The site on this DUF910 family protein from Bacilli posed a mixed chemical problem: its helices and adjoining loops placed acidic side chains, which are costly to remove from water, beside aromatic and aliphatic ones. An antibody Fv was edited against it in steps, each made on the best design so far, the working design. All structures and binding outcomes were predicted by computer and judged by a model's score for the interface; none was measured.

Target sequence: MKTVYDVRQLLKKYGTFVYTGDRIGDIELMEMEIDDLFSYKFIHQDDYTFAKLILRKERTRLSRREEKW

Starting Fv: VH: EVQLQQSGAELVRPGALVKLSCKASGFTIITDITHWVKQRPEQGLELIGWILPLTDMLIYDPKFQDKASITADTSSNTAYLQLSSLTSEDTAVYYCARKERLGREYWGQGTTLTVSS VL: DIKMTQSPSSMSASLGESVTITCKASRDIEKRLSWYQQKPWKSPKTLIYYSYLLFDGVPSRFSGSGSGQDYSLTISSLESDDTATYYCLQSYSKLVTFGSGTKLELK

Folding the sequences together gives this model.
Amino acid sequence: MKTVYDVRQLLKKYGTFVYTGDRIGDIELMEMEIDDLFSYKFIHQDDYTFAKLILRKERTRLSRREEKW
Amino acid sequence: EVQLQQSGAELVRPGALVKLSCKASGFTIITDITHWVKQRPEQGLELIGWILPLTDMLIYDPKFQDKASITADTSSNTAYLQLSSLTSEDTAVYYCARKERLGREYWGQGTTLTVSS
Amino acid sequence: DIKMTQSPSSMSASLGESVTITCKASRDIEKRLSWYQQKPWKSPKTLIYYSYLLFDGVPSRFSGSGSGQDYSLTISSLESDDTATYYCLQSYSKLVTFGSGTKLELK
């Protein structure tokens, strides 16, 4: 698992589509859904850890783009 | 179409035991969380507990762990709430609810339980 | 155990007004807060999830906000159909907890 697309595919496997029209809002909801999947034991530690890191990195990237200089 | 159909109203005596049911249609309870919620007359909503059959998770609010027993029959797609040693404090409406993705829940219509001496 | 402090416990308001209902969590719940509407003799209906996101079919005069421990529901342009009891719910922990409810009556 290396990309936001891979995280979306993991969520889709468990029947979740996150699509609010706000890219940062979507990342936040995806983080929440990943937390839930791990908390309820649908996914293991490795998938949880990688998914959270990928989503955090993307949120930071999107925040930098909105600050443009 | 998601639907939760609960069993009919119950009138029981103190000290009795009752088993309430919640039949799911339009989804399977195996992969979903079924919550049980109590609402006494003129009072708010209280979580009793929830069950997730796929991962064998069963959680009770401490106030109900000696009162309630939550089970599921995955072959009939039905969740159950059993209440024991009934008192007037158990007179309430009992809801089952399914947690949907993104935090939305589908609710059953409720079952009225009256405990009368 | 996460305690939800909801206020006010009841309120009256006139058609067309705006009202705000608040919930305070005993700890940071990271926007994992939903708002429900319950009419007499009916099961609750979801209005808002994740603090601010409107459920499909819910009128846009309902709005939610908040983060950390402090959350609010605002109902603008009140209609008579808004007479109900409103509850918040935290889902940060596995033991979800409700606010005590706010009864809203239209004058």

Antibody residues are numbered sequentially along each chain and prefixed H: (heavy) or L: (light); unprefixed residues belong to the target. Initially, CDR-H1 and CDR-H2 gathered around Tyr40, Lys41 and Phe42, while CDR-H3 reached Thr16, Val18 and Glu33. The light chain covered Leu29 and Met32 and formed salt bridges with Glu28 and Asp35.

Step 1, H:I33P, replaced a CDR-H1 isoleucine that rested against Tyr40. The modelled interface improved, and the edit was kept. Proline retained that contact, while H:Arg101 left Thr16 and L:Arg32 came near the like-charged Lys52. These contacts did not explain the gain, although the rigid ring may have steadied the loop.

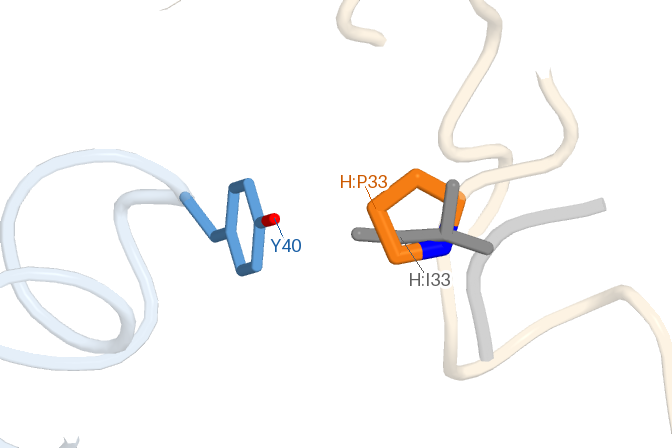
H:I33P beside Tyr40, with the old side chain in gray, the new one in orange and the target in blue. Throughout, dashed lines are the polar contacts of just the one model drawn; the text counts only contacts that most of the models share.

Step 2 introduced H:R101F in CDR-H3, where arginine hydrogen-bonded to the Tyr14 backbone. The variant was inferior by the score and was dropped. Phenylalanine lay against Asp36, Leu37, Tyr40 and Phe42, but the Tyr14 bond disappeared, as did the bond from the H:Leu102 backbone to Glu33. The added packing apparently did not repay these polar losses.

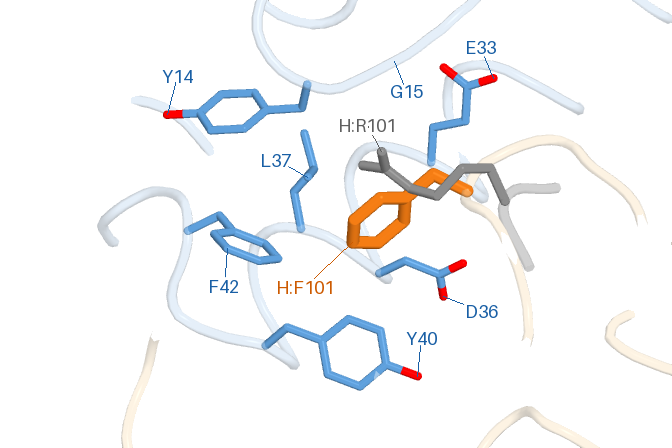
H:R101F with target residues including Tyr14, Asp36, Tyr40 and Phe42.

In step 3, H:P33R exchanged the proline touching Tyr40. The modelled interface deteriorated, so proline stayed. Arginine packed against Tyr40, hydrogen-bonded to it and formed a salt bridge with Asp36. The contacts alone suggested a gain; burying a long, charged side chain or losing loop rigidity may have outweighed them.

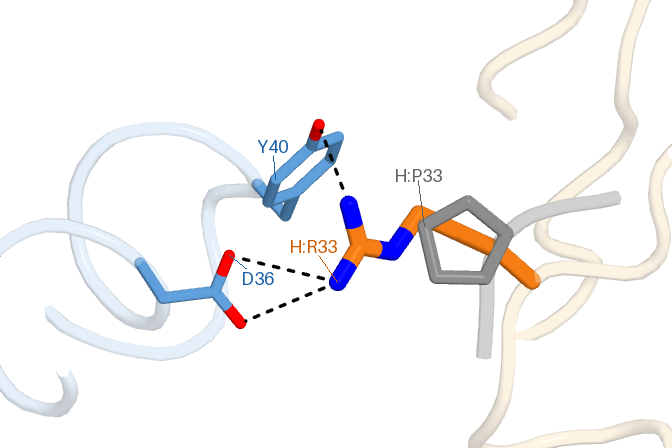
H:P33R with Asp36 and Tyr40.

Step 4 was H:T31V/L:Y50N. The CDR-H1 threonine grazed Phe42, and the CDR-L2 tyrosine spanned Glu28, Leu29 and Met32. The pair scored as inferior and was set aside. Valine remained marginal, while asparagine reached only Met32. Reduced aromatic coverage of the helix was the likelier cause, though neither edit was tested alone.

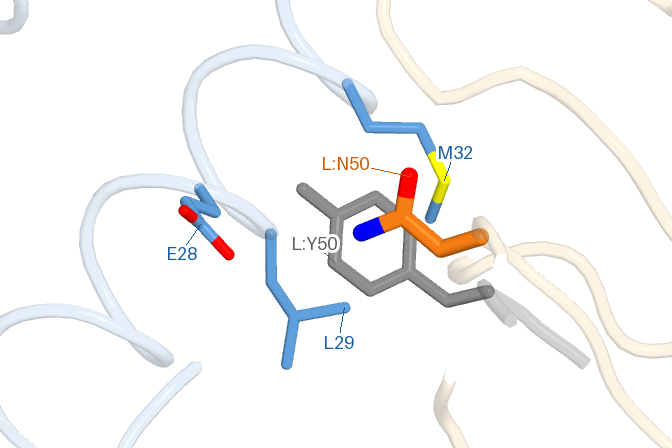
L:Y50N with Glu28, Leu29 and Met32.

Step 5, L:K31E, reversed the charge of a CDR-L1 lysine paired with Glu28. The modelled interface deteriorated, and lysine was retained. Glutamate found no stable partner, although L:Tyr52 gained a hydrogen bond to Glu28. Trading a salt bridge for a negative charge near an acidic helix probably accounted for the loss.

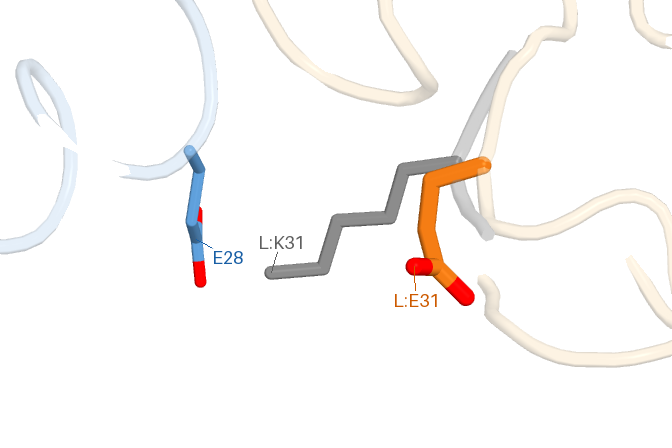
L:K31E with Glu28.

Step 6, H:M57H/H:K99V, altered a CDR-H2 methionine lying against Tyr40 and Lys41 and a CDR-H3 lysine that only brushed Tyr40. The result was far inferior by the score and was discarded. The Fv could not be placed reliably on the target, so no new contacts could be read and neither edit could be singled out.

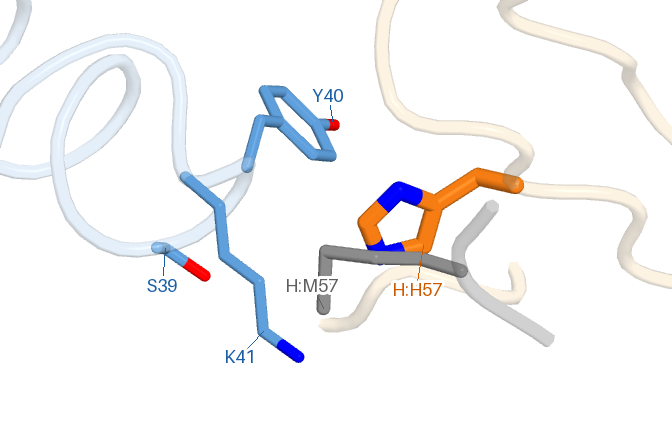
H:M57H with Ser39, Tyr40 and Lys41.

In step 7, H:P33S/H:R101H replaced the proline on Tyr40 and the arginine bonded to the Tyr14 backbone. The modelled interface deteriorated sharply, and both edits were dropped. The predicted arrangement was too uncertain to assign contacts. A looser CDR-H1 and a shorter reach from CDR-H3 were possible, unseparated causes.

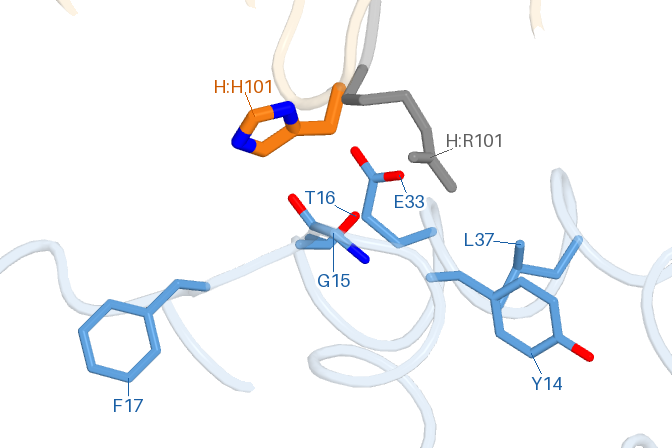
H:R101H with target residues including Tyr14, Thr16 and Glu33.

Step 8 was H:L54T/H:G103R. The CDR-H2 leucine contacted Phe42, whereas the CDR-H3 glycine had no consistent contact. The variant proved superior by the score and became the working design. Threonine stayed on Phe42, and arginine had no steady partner. Elsewhere, H:Thr31 settled against Phe42 and L:Tyr49 against Leu29, while H:Leu102 lost its backbone bond to Glu33. A smaller side chain beside Phe42, added positive charge near an acidic surface, or both may have helped.

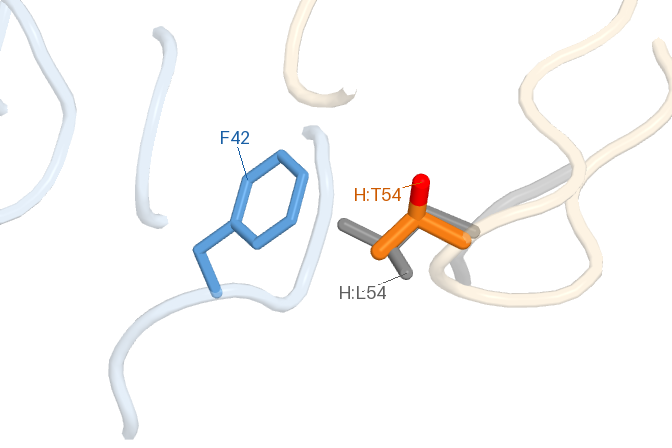
H:L54T with Phe42.

Step 9, H:T54I/L:K94T, changed the threonine on Phe42 and a CDR-L3 lysine on Ser39. The modelled interface was essentially unchanged in score, and the working design stood. Isoleucine still met Phe42, and L:Thr94 touched Tyr40. H:Thr31 lost Phe42, and L:Glu30 approached the like-charged Asp35. The edits were either tolerated individually or offset each other.

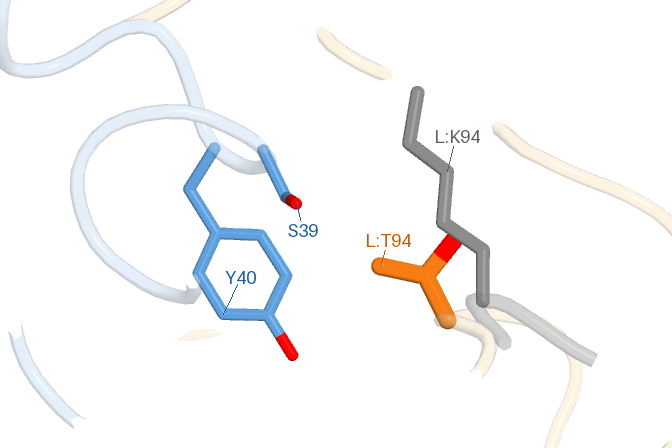
L:K94T with Ser39 and Tyr40.

Step 10 applied H:T54Q alone to the same threonine on Phe42. It scored about level and was not adopted. Glutamine preserved the contact, although H:Thr31 left Phe42, L:Tyr49 left Leu29 and L:Glu30 again neared Asp35. This position evidently had room for a longer polar side chain.

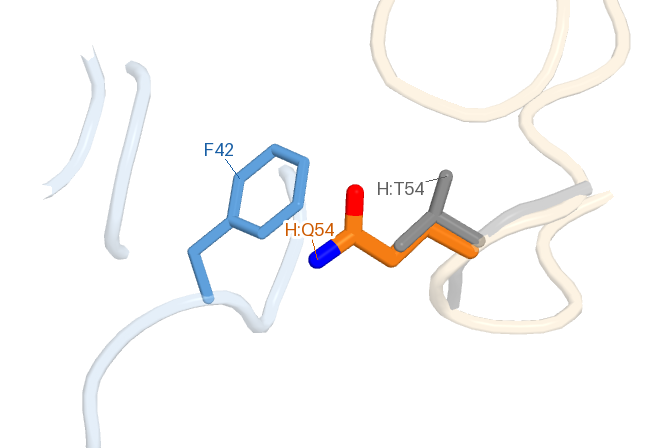
H:T54Q with Phe42.

In step 11, H:T31A/H:P33F replaced the threonine now contacting Tyr14 and Phe42 and the proline on Tyr40. The modelled interface deteriorated, and the pair was rejected. Alanine made no lasting contact, phenylalanine kept Tyr40, and L:Tyr49 lost Leu29. Either the missing threonine packing or the bulk replacing proline could have been responsible.

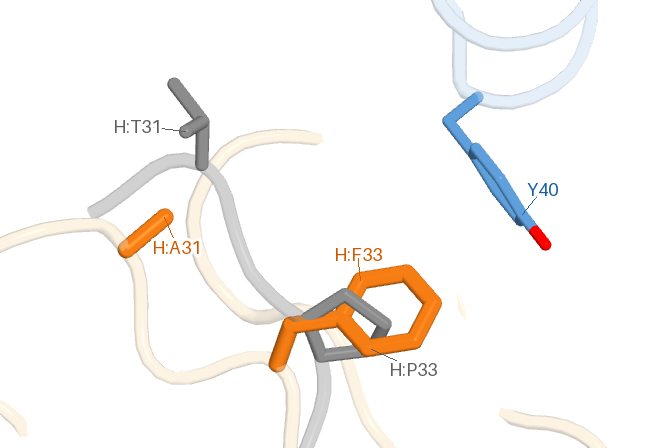
H:T31A/H:P33F with Tyr40, the old binder superposed on the new pose.

Step 12 was H:T54L/H:T55M. Both threonines touched Phe42, and H:Thr55 also lay against Tyr40 and Lys41 and hydrogen-bonded to the Tyr40 backbone. The variant was markedly inferior by the score and was not kept. Leucine retained Phe42, and methionine retained Lys41 and Phe42, but the backbone bond vanished. H:Thr31 also lost Phe42, H:Arg101 lost a salt bridge it had acquired with Glu33, and L:Glu30 neared Asp35. Removing the H:Thr55 hydroxyl plausibly unseated the loop, though leucine may have contributed.

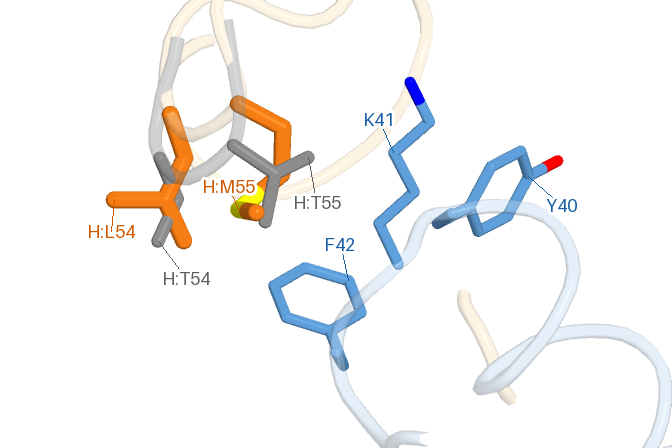
H:T54L/H:T55M with Tyr40, Lys41 and Phe42.

Step 13, H:P33F/H:T54L, enlarged the proline on Tyr40 and the threonine on Phe42. A large deterioration of the modelled interface followed, leaving the working design in place. Each new residue kept its aromatic partner, while H:Met57 lost Lys41 and L:Lys94 gained Tyr40. Such modest changes hardly explained the size of the loss; crowding around the two target rings was one possibility.

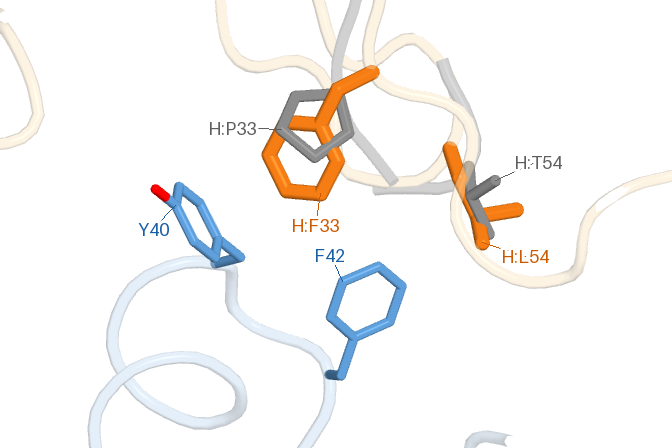
H:P33F/H:T54L with Tyr40 and Phe42.

In step 14, L:Y52W replaced a CDR-L2 tyrosine in glancing contact with Asp22 and Gly25. The score held roughly steady, and tyrosine remained. Tryptophan made no persistent contact, while L:Tyr50 gained a hydrogen bond to Glu28. A larger ring seemed to offer little at this edge of the site.

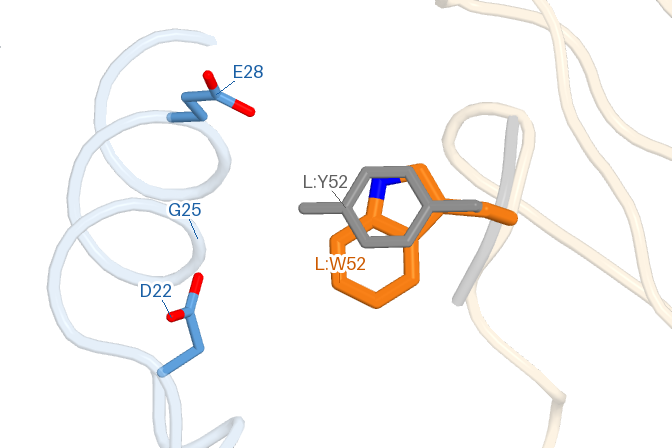
L:Y52W with Asp22, Gly25 and Glu28.

Step 15, H:L52I/H:R103L, altered a CDR-H2 leucine bridging Tyr40 and Phe42 and the arginine that lacked a steady partner. The modelled interface deteriorated greatly, and the edits were discarded. Isoleucine still touched both rings and H:Leu103 reached Leu29, but H:Thr54 lost Phe42, and H:Thr55 lost both Lys41 and its bond to the Tyr40 backbone. Branching close to the backbone may have displaced CDR-H2, although the effect of the lost charge could not be separated.

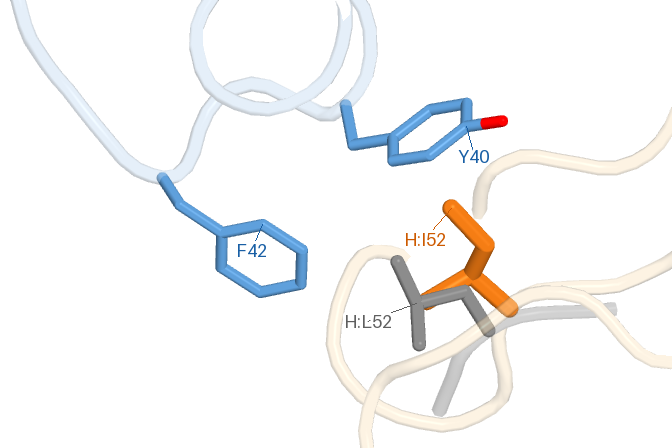
H:L52I with Tyr40 and Phe42.

Step 16 introduced H:D32Q at a CDR-H1 aspartate with no stable target contact. The modelled interface improved, and the edit was carried forward. Glutamine hydrogen-bonded to Asp36 and the Fv shifted, bringing H:Ile29 onto Gly15, H:Thr31 onto Leu37 and H:Arg103 onto Leu29. The H:Arg101 salt bridge to Glu33 was lost, as were the contacts of L:Arg32 with Met32 and L:Tyr49 with Leu29. Replacing a carboxylate with a neutral donor probably let the loop approach the acidic helix.

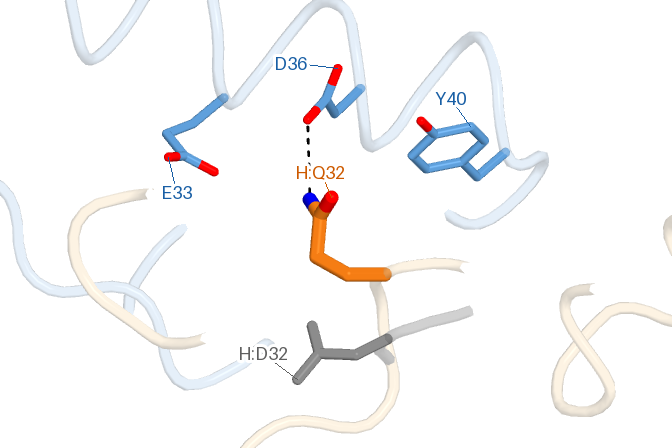
H:D32Q with Glu33, Asp36 and Tyr40.

Step 17, L:E30K/L:K94F, changed a CDR-L1 glutamate without a regular partner and the lysine on Ser39. By the score the variant was far inferior, and it was rejected. L:Lys30 remained unengaged, while phenylalanine covered Ser39 and Tyr40. The Fv shifted, restoring H:Arg101 contacts with Thr16 and Glu33 but separating H:Gln32 from Asp36, H:Ile29 from Gly15 and H:Thr31 from Leu37. The new ring may have drawn the Fv out of its CDR-H1 fit, though the edits were not tested apart.

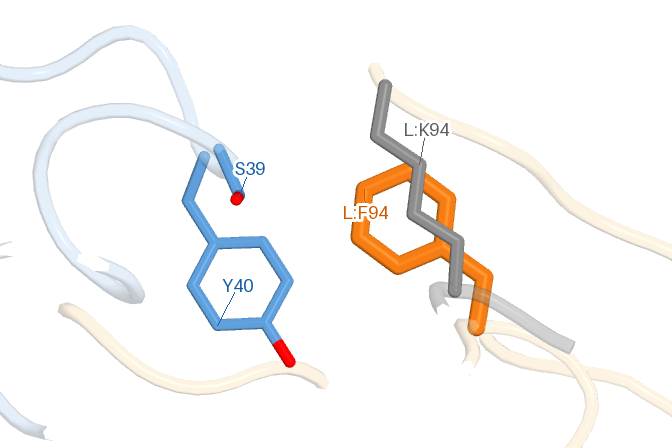
L:K94F with Ser39 and Tyr40.

The best design overall was that of step 16, carrying H:D32Q/H:I33P/H:L54T/H:G103R. It was far superior to the start by the score, and its interface was predicted with moderate confidence.

Final Fv: VH: EVQLQQSGAELVRPGALVKLSCKASGFTIITQPTHWVKQRPEQGLELIGWILPTTDMLIYDPKFQDKASITADTSSNTAYLQLSSLTSEDTAVYYCARKERLRREYWGQGTTLTVSS VL: DIKMTQSPSSMSASLGESVTITCKASRDIEKRLSWYQQKPWKSPKTLIYYSYLLFDGVPSRFSGSGSGQDYSLTISSLESDDTATYYCLQSYSKLVTFGSGTKLELK

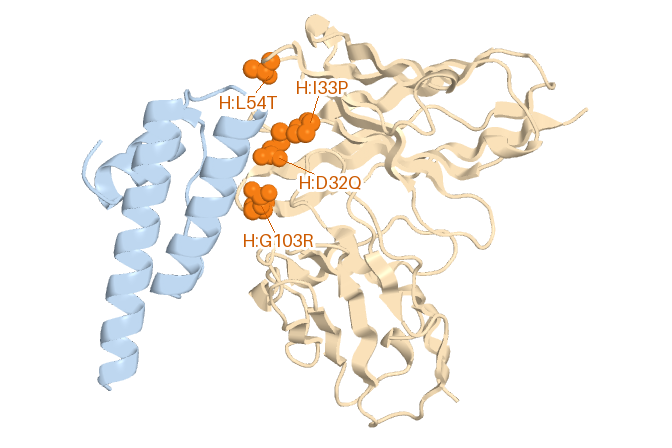
The final complex, with the target in pale blue, the Fv in pale orange and side chains differing from the start as orange spheres.

The predictions favored a close enclosure of Tyr40 and Phe42, built from compact H:Pro33 and H:Thr31, hydrophobic H:Trp50, H:Leu52 and H:Met57, and H:Thr55 hydrogen-bonded to the Tyr40 backbone. Threonine and glutamine served about equally at H:54. Toward the acidic helix, they favored neutral donors and positive charge. In the final model H:Gln32 bonded to Asp36, H:Arg103 paired with Glu33 and Asp36, and L:Arg32 paired with Asp35, while light-chain tyrosines covered Glu28 and Met32. They disfavored an acid at H:32 or L:31, arginine at H:33 and phenylalanine at H:101. Less certainly, because the edits came in pairs, they argued against removing the H:Thr55 hydroxyl or the L:Tyr50 ring, reshaping H:Leu52, or adding aromatic bulk beside Tyr40.